Student: What surface of the target does this binder cover?

Tutor: The target is a virion structural protein from an unclassified Caudoviricetes phage, possibly just one domain of it. The surface in question combines short strands, nearby loops and both ends of the chain. Everything we say about structures and binding comes from computation rather than measurement.

Student: Here is the target: MSETLSVKRYIQASEIDDTLSDYIGRTFIVKRNGITTAVTLDKVKTNKIYLKRMGDRQDGFSLPRAEFGKYYQLAP

And here is the starting nanobody, numbered sequentially along its chain: QVQLVESGGGSVQAGGSLRLSCAASGYTSSISIVGWFRQAPGKEREGVAALIVGVGITYYADSVKGRFTVSLDNAKNTVYLQMNSLKPEDTALYYCAAATTLRGSWSNPGNYDYWGQGTQVTVSA

Predicted starting complex, target first:
């Protein structure tokens, strides 16, 4: 493992789906159209995931749990 | 296991520039975010800027947007805060902070595990 500040490992959200509630409060990353966005995992429900953007004035939003697993990665 | 040392503070006149450095040592591969905070006399410590390591996402307080820039030099394990167009209201003790786990708001001091001792910035009218 590299000892530099820039090298980090990310885990696909689908790989931890069974235990997602343990990661409430943690930051996840999604890259869409060349833009990388950081979000905080707020709530985990059977079919929906609730997220907050990591800025100071971010509104919460939700998406289907399957879509979260497909596109989001747990940050270190 | 992580040590942070700030430097680069000093006195400047309004409109001037300073660059602060935050040198990280120890188990630096564990750092996921570095933030800059400041505290003026009689005020609470407030978030100024932050950088998420690896992906390079940055955040800024509204009061410093367009004037301050946070950046990372991986080769030196050093995070910089470039402060331009300084105002007397920027006078404060500036701290760098780091966290090993990314969680919650970038601007909440409670989300950071390691803190430097601070470097004074004084901006005169």
């Amino acid at each position: 493992m590299s000892e530099t500040l820039s090298v980090k490992r990310y885990i696909q959200a689908s790989e931890i789906d069974d235990t997602l509630s343990d990661y409430i409060g943690r930051t996840f990353i999604v890259k869409r159209n060349g833009i990388t966005t950081a979000v905080t995992l707020d709530k985990v429900k059977t079919n929906k995931i609730y997220l907050k953007r990591m800025g100071d004035r971010q509104d919460g939003f939700s998406l289907p749990r399957a879509e979260f697993g497909k596109y989001y990665q747990l940050a270190p | 296991q992580v040590q942070l040392v700030e430097s680069g503070g000093g006195s400047v006149q309004a409109g001037g520039s300073l660059r602060l450095s935050c040198a990280a040592s120890g188990y630096t591969s564990s750092i996921s975010i570095v933030g800059w905070f400041r505290q003026a006399p009689g005020k609470e410590r407030e978030g100024v800027a932050a950088l998420i390591v690896g992906v390079g996402i940055t955040y800024y307080a509204d009061s410093v947007k367009g004037r301050f820039t946070v950046s990372l030099d991986n080769a030196k394990n050093t995070v910089y805060l470039q402060m331009n167009s300084l105002k007397p209201e920027d006078t404060a003790l500036y701290y760098c902070a780091a966290a090993t786990t990314l969680r919650g708001s970038w601007s909440n001091p409670g989300n950071y595990d390691y803190w430097g001792q601070g470097t004074q910035v004084t901006v005169s009218a």

Is the mutant with aspartate in place of Gly54, in CDR2, worse at binding?

Tutor: No, it is predicted to be far better. The starting nanobody has no reliable pose, whereas Asp54 lies against the target's Lys8 and Tyr10, forming a salt bridge with the lysine and a hydrogen bond to the tyrosine. Its carboxylate plausibly supplies an anchor that glycine cannot. This becomes the working design.

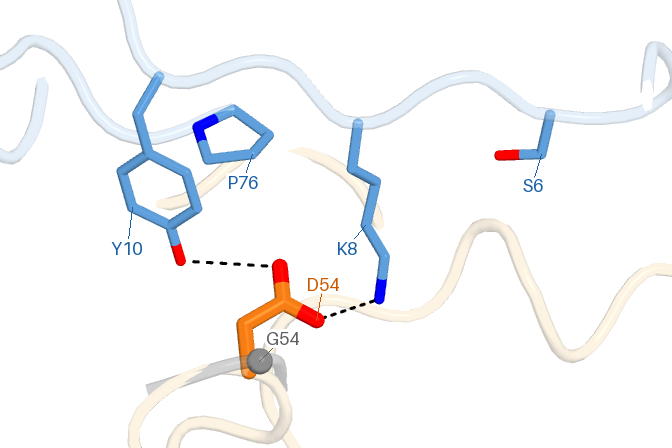
Aspartate replacing Gly54 near target Lys8 and Tyr10, with old side chains gray, new ones orange and target residues blue. Dashes in these pictures mark polar contacts in a single prediction; the text counts only contacts that most of the models share.

Student: Does arginine in place of Trp106, in CDR3, improve binding?

Tutor: No, predicted binding is far worse. Trp106 rests against the target's Met54 and Gly55, and with arginine no dependable pose emerges. A flexible, charged side chain probably substitutes poorly for that broad ring. Tryptophan stays.

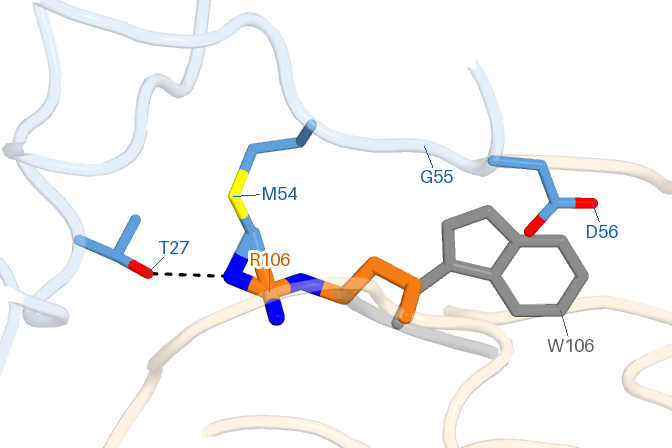
Arginine replacing Trp106, with target Met54 and Gly55.

Student: Would phenylalanine in place of Val55, together with valine in place of Thr101 in CDR3, be preferred?

Tutor: No, the working design is expected to bind far better. Its Val55 grazes the target's Tyr10 and Thr36, and its Thr101 leans on the target's Arg26. The mutant cannot be placed with confidence, and this pair alone cannot tell us which substitution is responsible. Neither is kept.

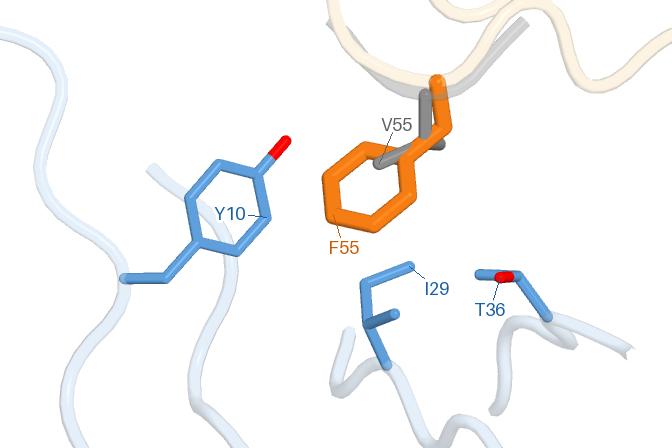
Phenylalanine replacing Val55, overlaid on the earlier pose beside target Tyr10, Ile29 and Thr36.

Student: Is phenylalanine in place of Val55, with leucine in place of Ile57, favourable or unfavourable?

Tutor: Favourable, by prediction, and both enter the working design. Phe55 settles against the target's Tyr10, Ile29 and Thr36, filling space that valine hardly reached. Leu57 keeps isoleucine's contact with target Thr36 but loses Thr37, while the binder's Thr101 reaches target Pro76. The pair shares the credit. Since phenylalanine is tolerated here, Val101 becomes the likelier culprit in the previous mutant.

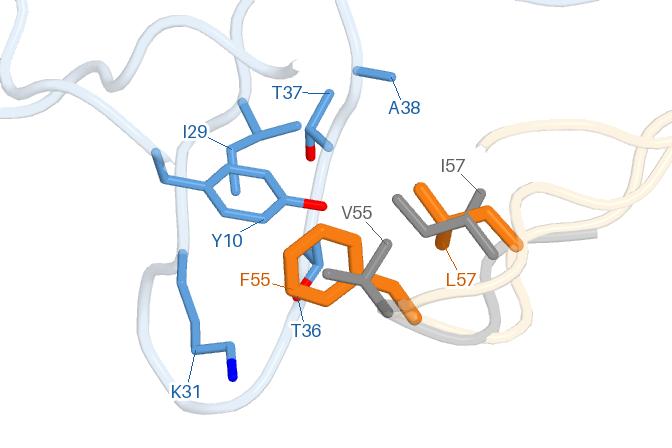
Phenylalanine replacing Val55 and leucine replacing Ile57, with target Tyr10, Ile29, Thr36 and Thr37.

Student: Would you expect tyrosine in place of Phe55 to help?

Tutor: No, it should hinder engagement. Tyrosine keeps the ring's contacts with target Tyr10, Ile29 and Thr36 and adds Pro76. That proline's backbone gains a hydrogen bond from the binder's Ser32, though the proline loses touch with the binder's Thr101. The contacts do not clearly explain the decline; perhaps the hydroxyl is costly to bury. Phenylalanine remains.

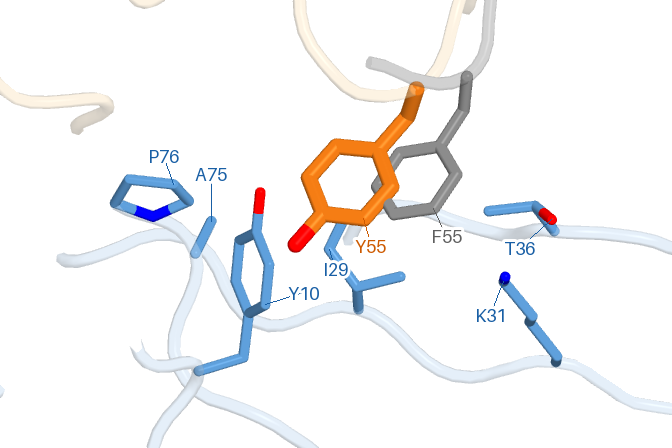
Tyrosine replacing Phe55, with target Tyr10, Ile29, Thr36 and Pro76.

Student: Does alanine in place of Leu102, in CDR3, make this a weaker binder?

Tutor: Not weaker; stronger, in fact, as modelled. Alanine gives up leucine's contact with target Ala75 but retains the backbone hydrogen bonds with target Thr27 and Pro76. The binder's Ser32 now touches and hydrogen-bonds to Pro76, and its Leu57 reaches target Ala38. Other contacts lapse, including binder Phe55 with target Thr36, Thr101 with Pro76, and Ile31 with Lys8. A smaller side chain may let the loop seat more comfortably. Ala102 joins the working design.

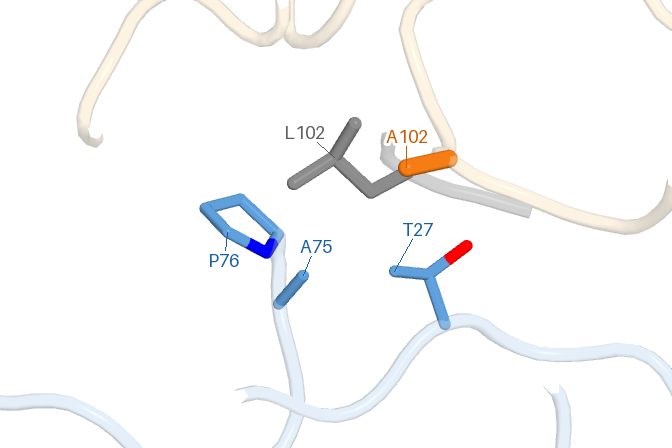
Alanine replacing Leu102, with target Thr27, Ala75 and Pro76.

Student: Is the mutant with tyrosine in place of Leu57 a worse binder?

Tutor: Yes, far worse in the prediction. Leucine sits against the target's Thr36 and Ala38, whereas tyrosine leaves the pose unresolved. A long, rigid ring may not fit against that strand, so leucine stays.

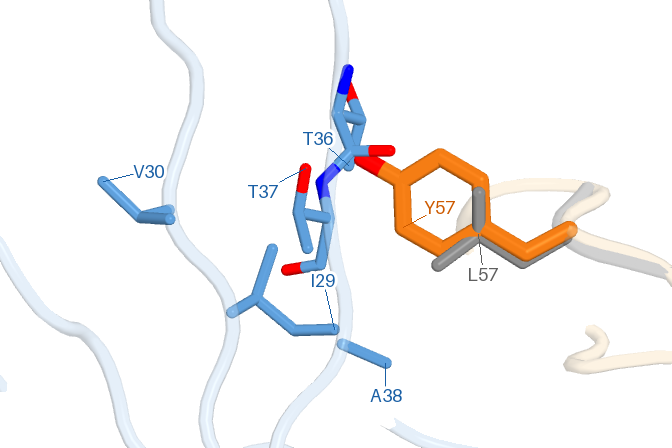
Tyrosine replacing Leu57, overlaid on the earlier pose beside target Thr36, Thr37 and Ala38.

Student: Does going back to glycine in place of Asp54 improve binding?

Tutor: No, it makes computed binding far worse. The salt bridge to target Lys8 and hydrogen bond to Tyr10 vanish, leaving only a faint touch on the tyrosine. The binder's Ala102 also loses its backbone bond with target Pro76. New contacts from CDR1 to target Glu3 and Leu5 evidently do not compensate. This supports aspartate as an anchor, and it stays.

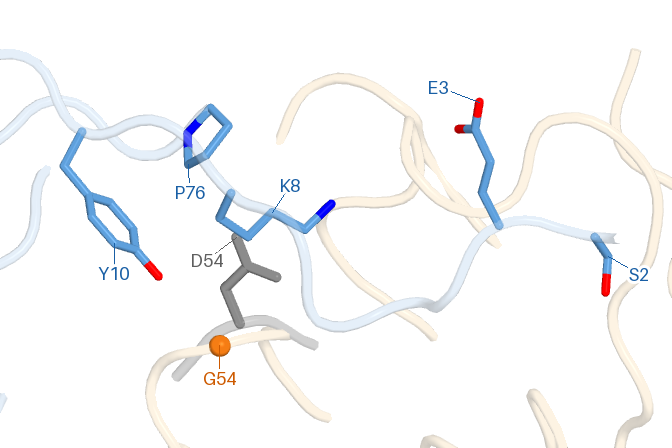
Glycine replacing Asp54, with target Glu3, Lys8, Tyr10 and Pro76.

Student: Would leucine in place of Ile52 plus lysine in place of Gly56, both in CDR2, be preferred?

Tutor: Yes, that mutant is predicted to bind better and becomes the working design. Isoleucine brushes the target's Thr27, Ala38 and Met54; leucine just as lightly brushes Thr27, Ile29 and Ala38. Neither glycine nor lysine holds a lasting target contact. The binder's Phe55 gains contact with target Pro76, so the loop may be subtly repositioned, but neither substitution can be credited alone.

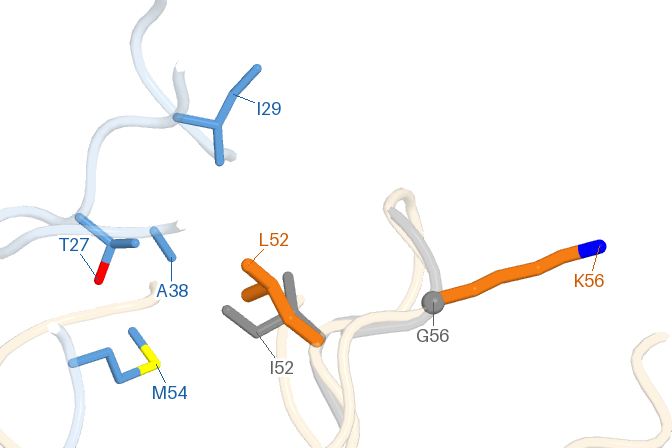
Leucine replacing Ile52 and lysine replacing Gly56, with target Thr27, Ile29, Ala38 and Met54.

Student: Is valine in place of Thr28, in CDR1, with valine in place of Leu57, favourable or unfavourable?

Tutor: The prediction is unfavourable, so neither is kept. Binder position 28 only skims target Met1 either way. Leu57 by now spans the target's Thr36, Thr37 and Ala38, while valine reaches only Thr36. Shorter reach is a plausible cause, although the substitutions are not separated.

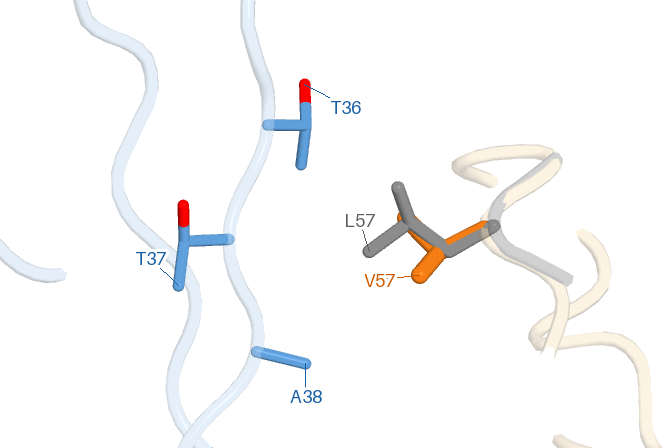
Valine replacing Leu57, with target Thr36, Thr37 and Ala38.

Student: Would you expect serine in place of Thr101 to help?

Tutor: No, it should hinder binding. Threonine presses against the target's Arg26, but serine only grazes Arg26 and Pro76. The binder's Leu57 loses target Thr37, though its Trp106 picks up Gly55. Threonine's methyl group probably provides useful packing, and we keep it.

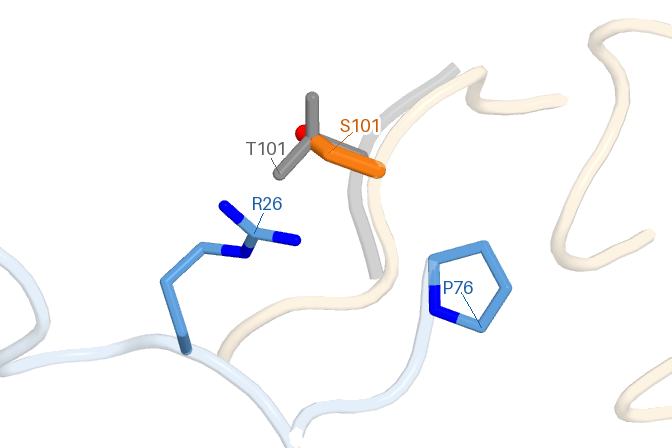
Serine replacing Thr101, with target Arg26 and Pro76.

Student: Does asparagine in place of Ala102 weaken binding?

Tutor: Yes, it is predicted to be a much weaker binder. Asparagine keeps the backbone bond with target Pro76 and forms hydrogen bonds with Arg26 and Thr27, but alanine's backbone-to-backbone pairing with Thr27 disappears. The binder's Asp54 also loses target Tyr10. Since the bulkier leucine preserved that pairing, I suspect the polar amide rearranges the bonding. Alanine stays.

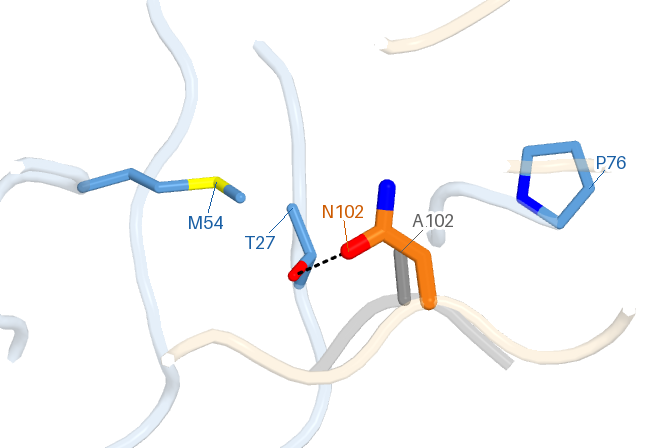
Asparagine replacing Ala102, with target Thr27 and Pro76.

Student: Is the mutant with glycine in place of Ser29, in CDR1, worse at binding?

Tutor: No, it is computed to be about equivalent. Serine makes a backbone hydrogen bond with target Met1 and touches Glu3; glycine retains only slight contact with Met1, while the binder's Trp106 gains target Gly55. Serine's contacts seem dispensable, but with no gain the working design stands.

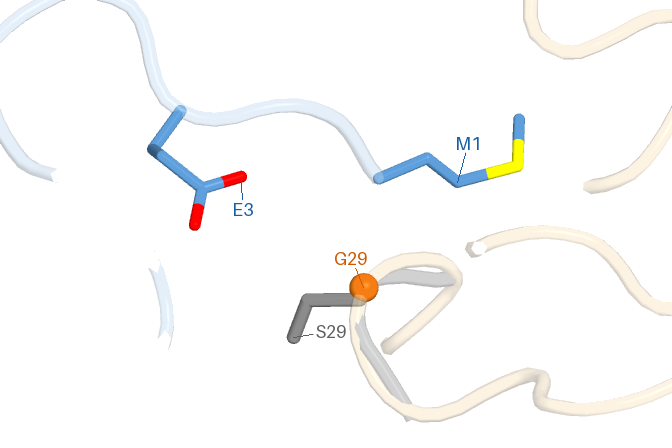
Glycine replacing Ser29, with target Met1 and Glu3.

Student: Does alanine in place of Ser29 improve binding?

Tutor: No, it looks roughly neutral in the prediction. Alanine also lacks the backbone bond and merely brushes target Met1 and Glu3. The position appears tolerant of small residues, and serine remains.

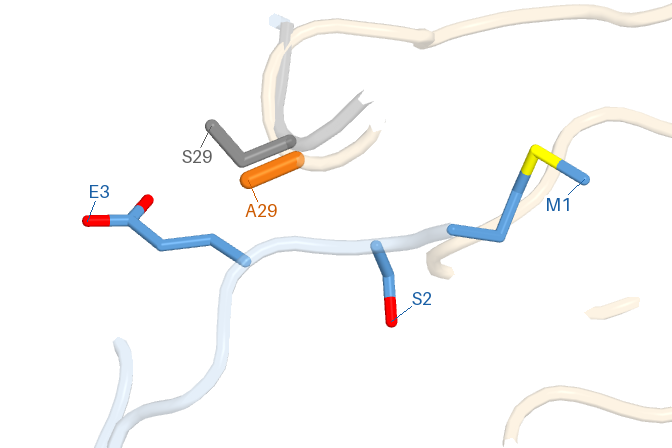
Alanine replacing Ser29, with target Met1, Ser2 and Glu3.

Student: Would methionine in place of Phe55, with glutamate in place of Gly104 in CDR3, be preferred?

Tutor: No, the working design is predicted to bind far better. Its Phe55 nestles among the target's Tyr10, Ile29, Ala75 and Pro76, and its Gly104 pairs backbones with target Gly25. The mutant has no trustworthy pose. Losing the ring could be responsible, as could crowding that close backbone approach with a charged side chain. Neither substitution is kept.

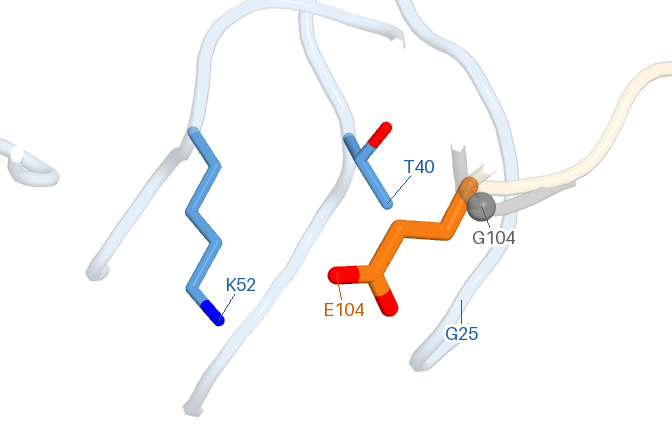
Glutamate replacing Gly104, with target Gly25, Thr40 and Lys52.

Student: Is proline in place of Ala102 favourable or unfavourable?

Tutor: Strongly unfavourable, as modelled. Proline keeps the hydrogen bonds with target Thr27 and touches Ala75, but the backbone bond with target Pro76 goes, as does the binder's Ser32 packing against that residue. Proline has no backbone NH to donate, which probably explains the lost bond. We retain alanine.

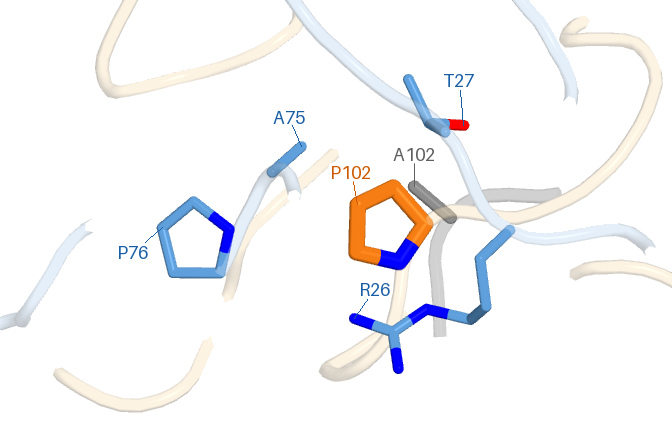
Proline replacing Ala102, with target Thr27, Ala75 and Pro76.

Student: Would you expect glutamine in place of Phe55 to help?

Tutor: No, it should hinder engagement greatly. Glutamine hydrogen-bonds to target Tyr10 and touches Ile29 and Thr36, but gives up phenylalanine's contacts with Ala75 and Pro76. The binder's Asp54 also stops packing against Tyr10. As with tyrosine, added polarity seems ill suited to this greasy patch. Phenylalanine stays.

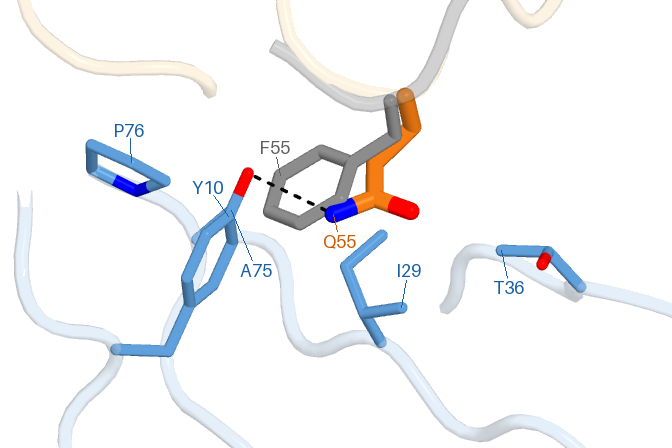
Glutamine replacing Phe55, with target Tyr10, Ile29, Thr36, Ala75 and Pro76.

Student: Does tryptophan in place of Leu57 make a weaker binder?

Tutor: Yes, far weaker by prediction. Leucine lies along the target's Thr36, Thr37 and Ala38, while tryptophan yields no credible pose. That echoes tyrosine and suggests too little room for a large ring. Leucine is retained.

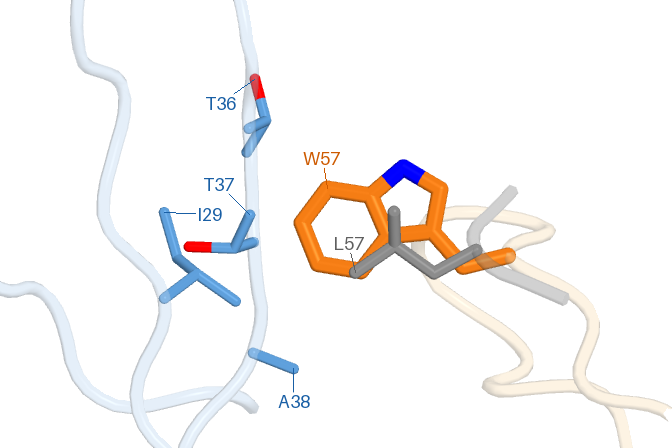
Tryptophan replacing Leu57, with target Thr36, Thr37 and Ala38.

Student: Which design comes out best overall?

Tutor: The working design carrying Leu52, Asp54, Phe55, Lys56, Leu57 and Ala102. It has a confidently modelled interface and is predicted to bind far better than the start.

Its sequence is: QVQLVESGGGSVQAGGSLRLSCAASGYTSSISIVGWFRQAPGKEREGVAALLVDFKLTYYADSVKGRFTVSLDNAKNTVYLQMNSLKPEDTALYYCAAATTARGSWSNPGNYDYWGQGTQVTVSA

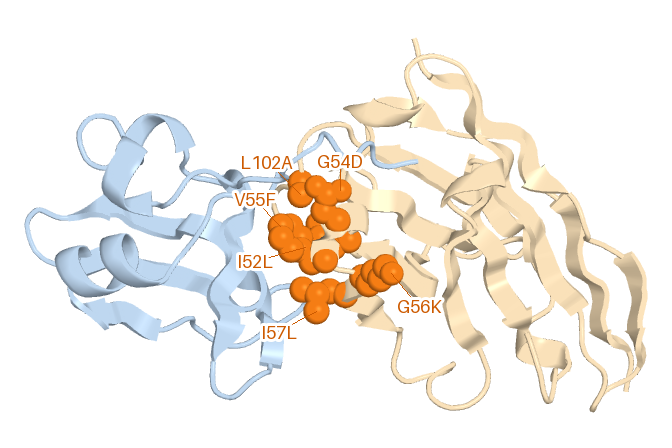
The final complex, with the target pale blue, the binder pale orange and side chains that differ from the start as orange spheres.

Student: So what does this target want from a binder?

Tutor: In CDR2, the predictions favor aspartate at 54 to engage the target's Lys8 and Tyr10, a nonpolar aromatic ring at 55 between target Tyr10, Ile29 and Pro76, and a medium aliphatic side chain at 57 along target Thr36 to Ala38. Leu52 and Lys56 are supported only as a pair.

In CDR3, they favor threonine at 101 against target Arg26, tryptophan at 106 against target Met54, and a small nonpolar residue at 102 that leaves the backbone free to bond with target Thr27 and Pro76. Gly104 is prudent to keep, though it is never changed alone. CDR1 and framework residues surround target Met1, but binder position 29 accepts glycine or alanine about as well as serine.

The predictions argue against removing the carboxylate at binder position 54, polar groups at 55, large rings at 57, serine at 101, asparagine or proline at 102, and arginine at 106.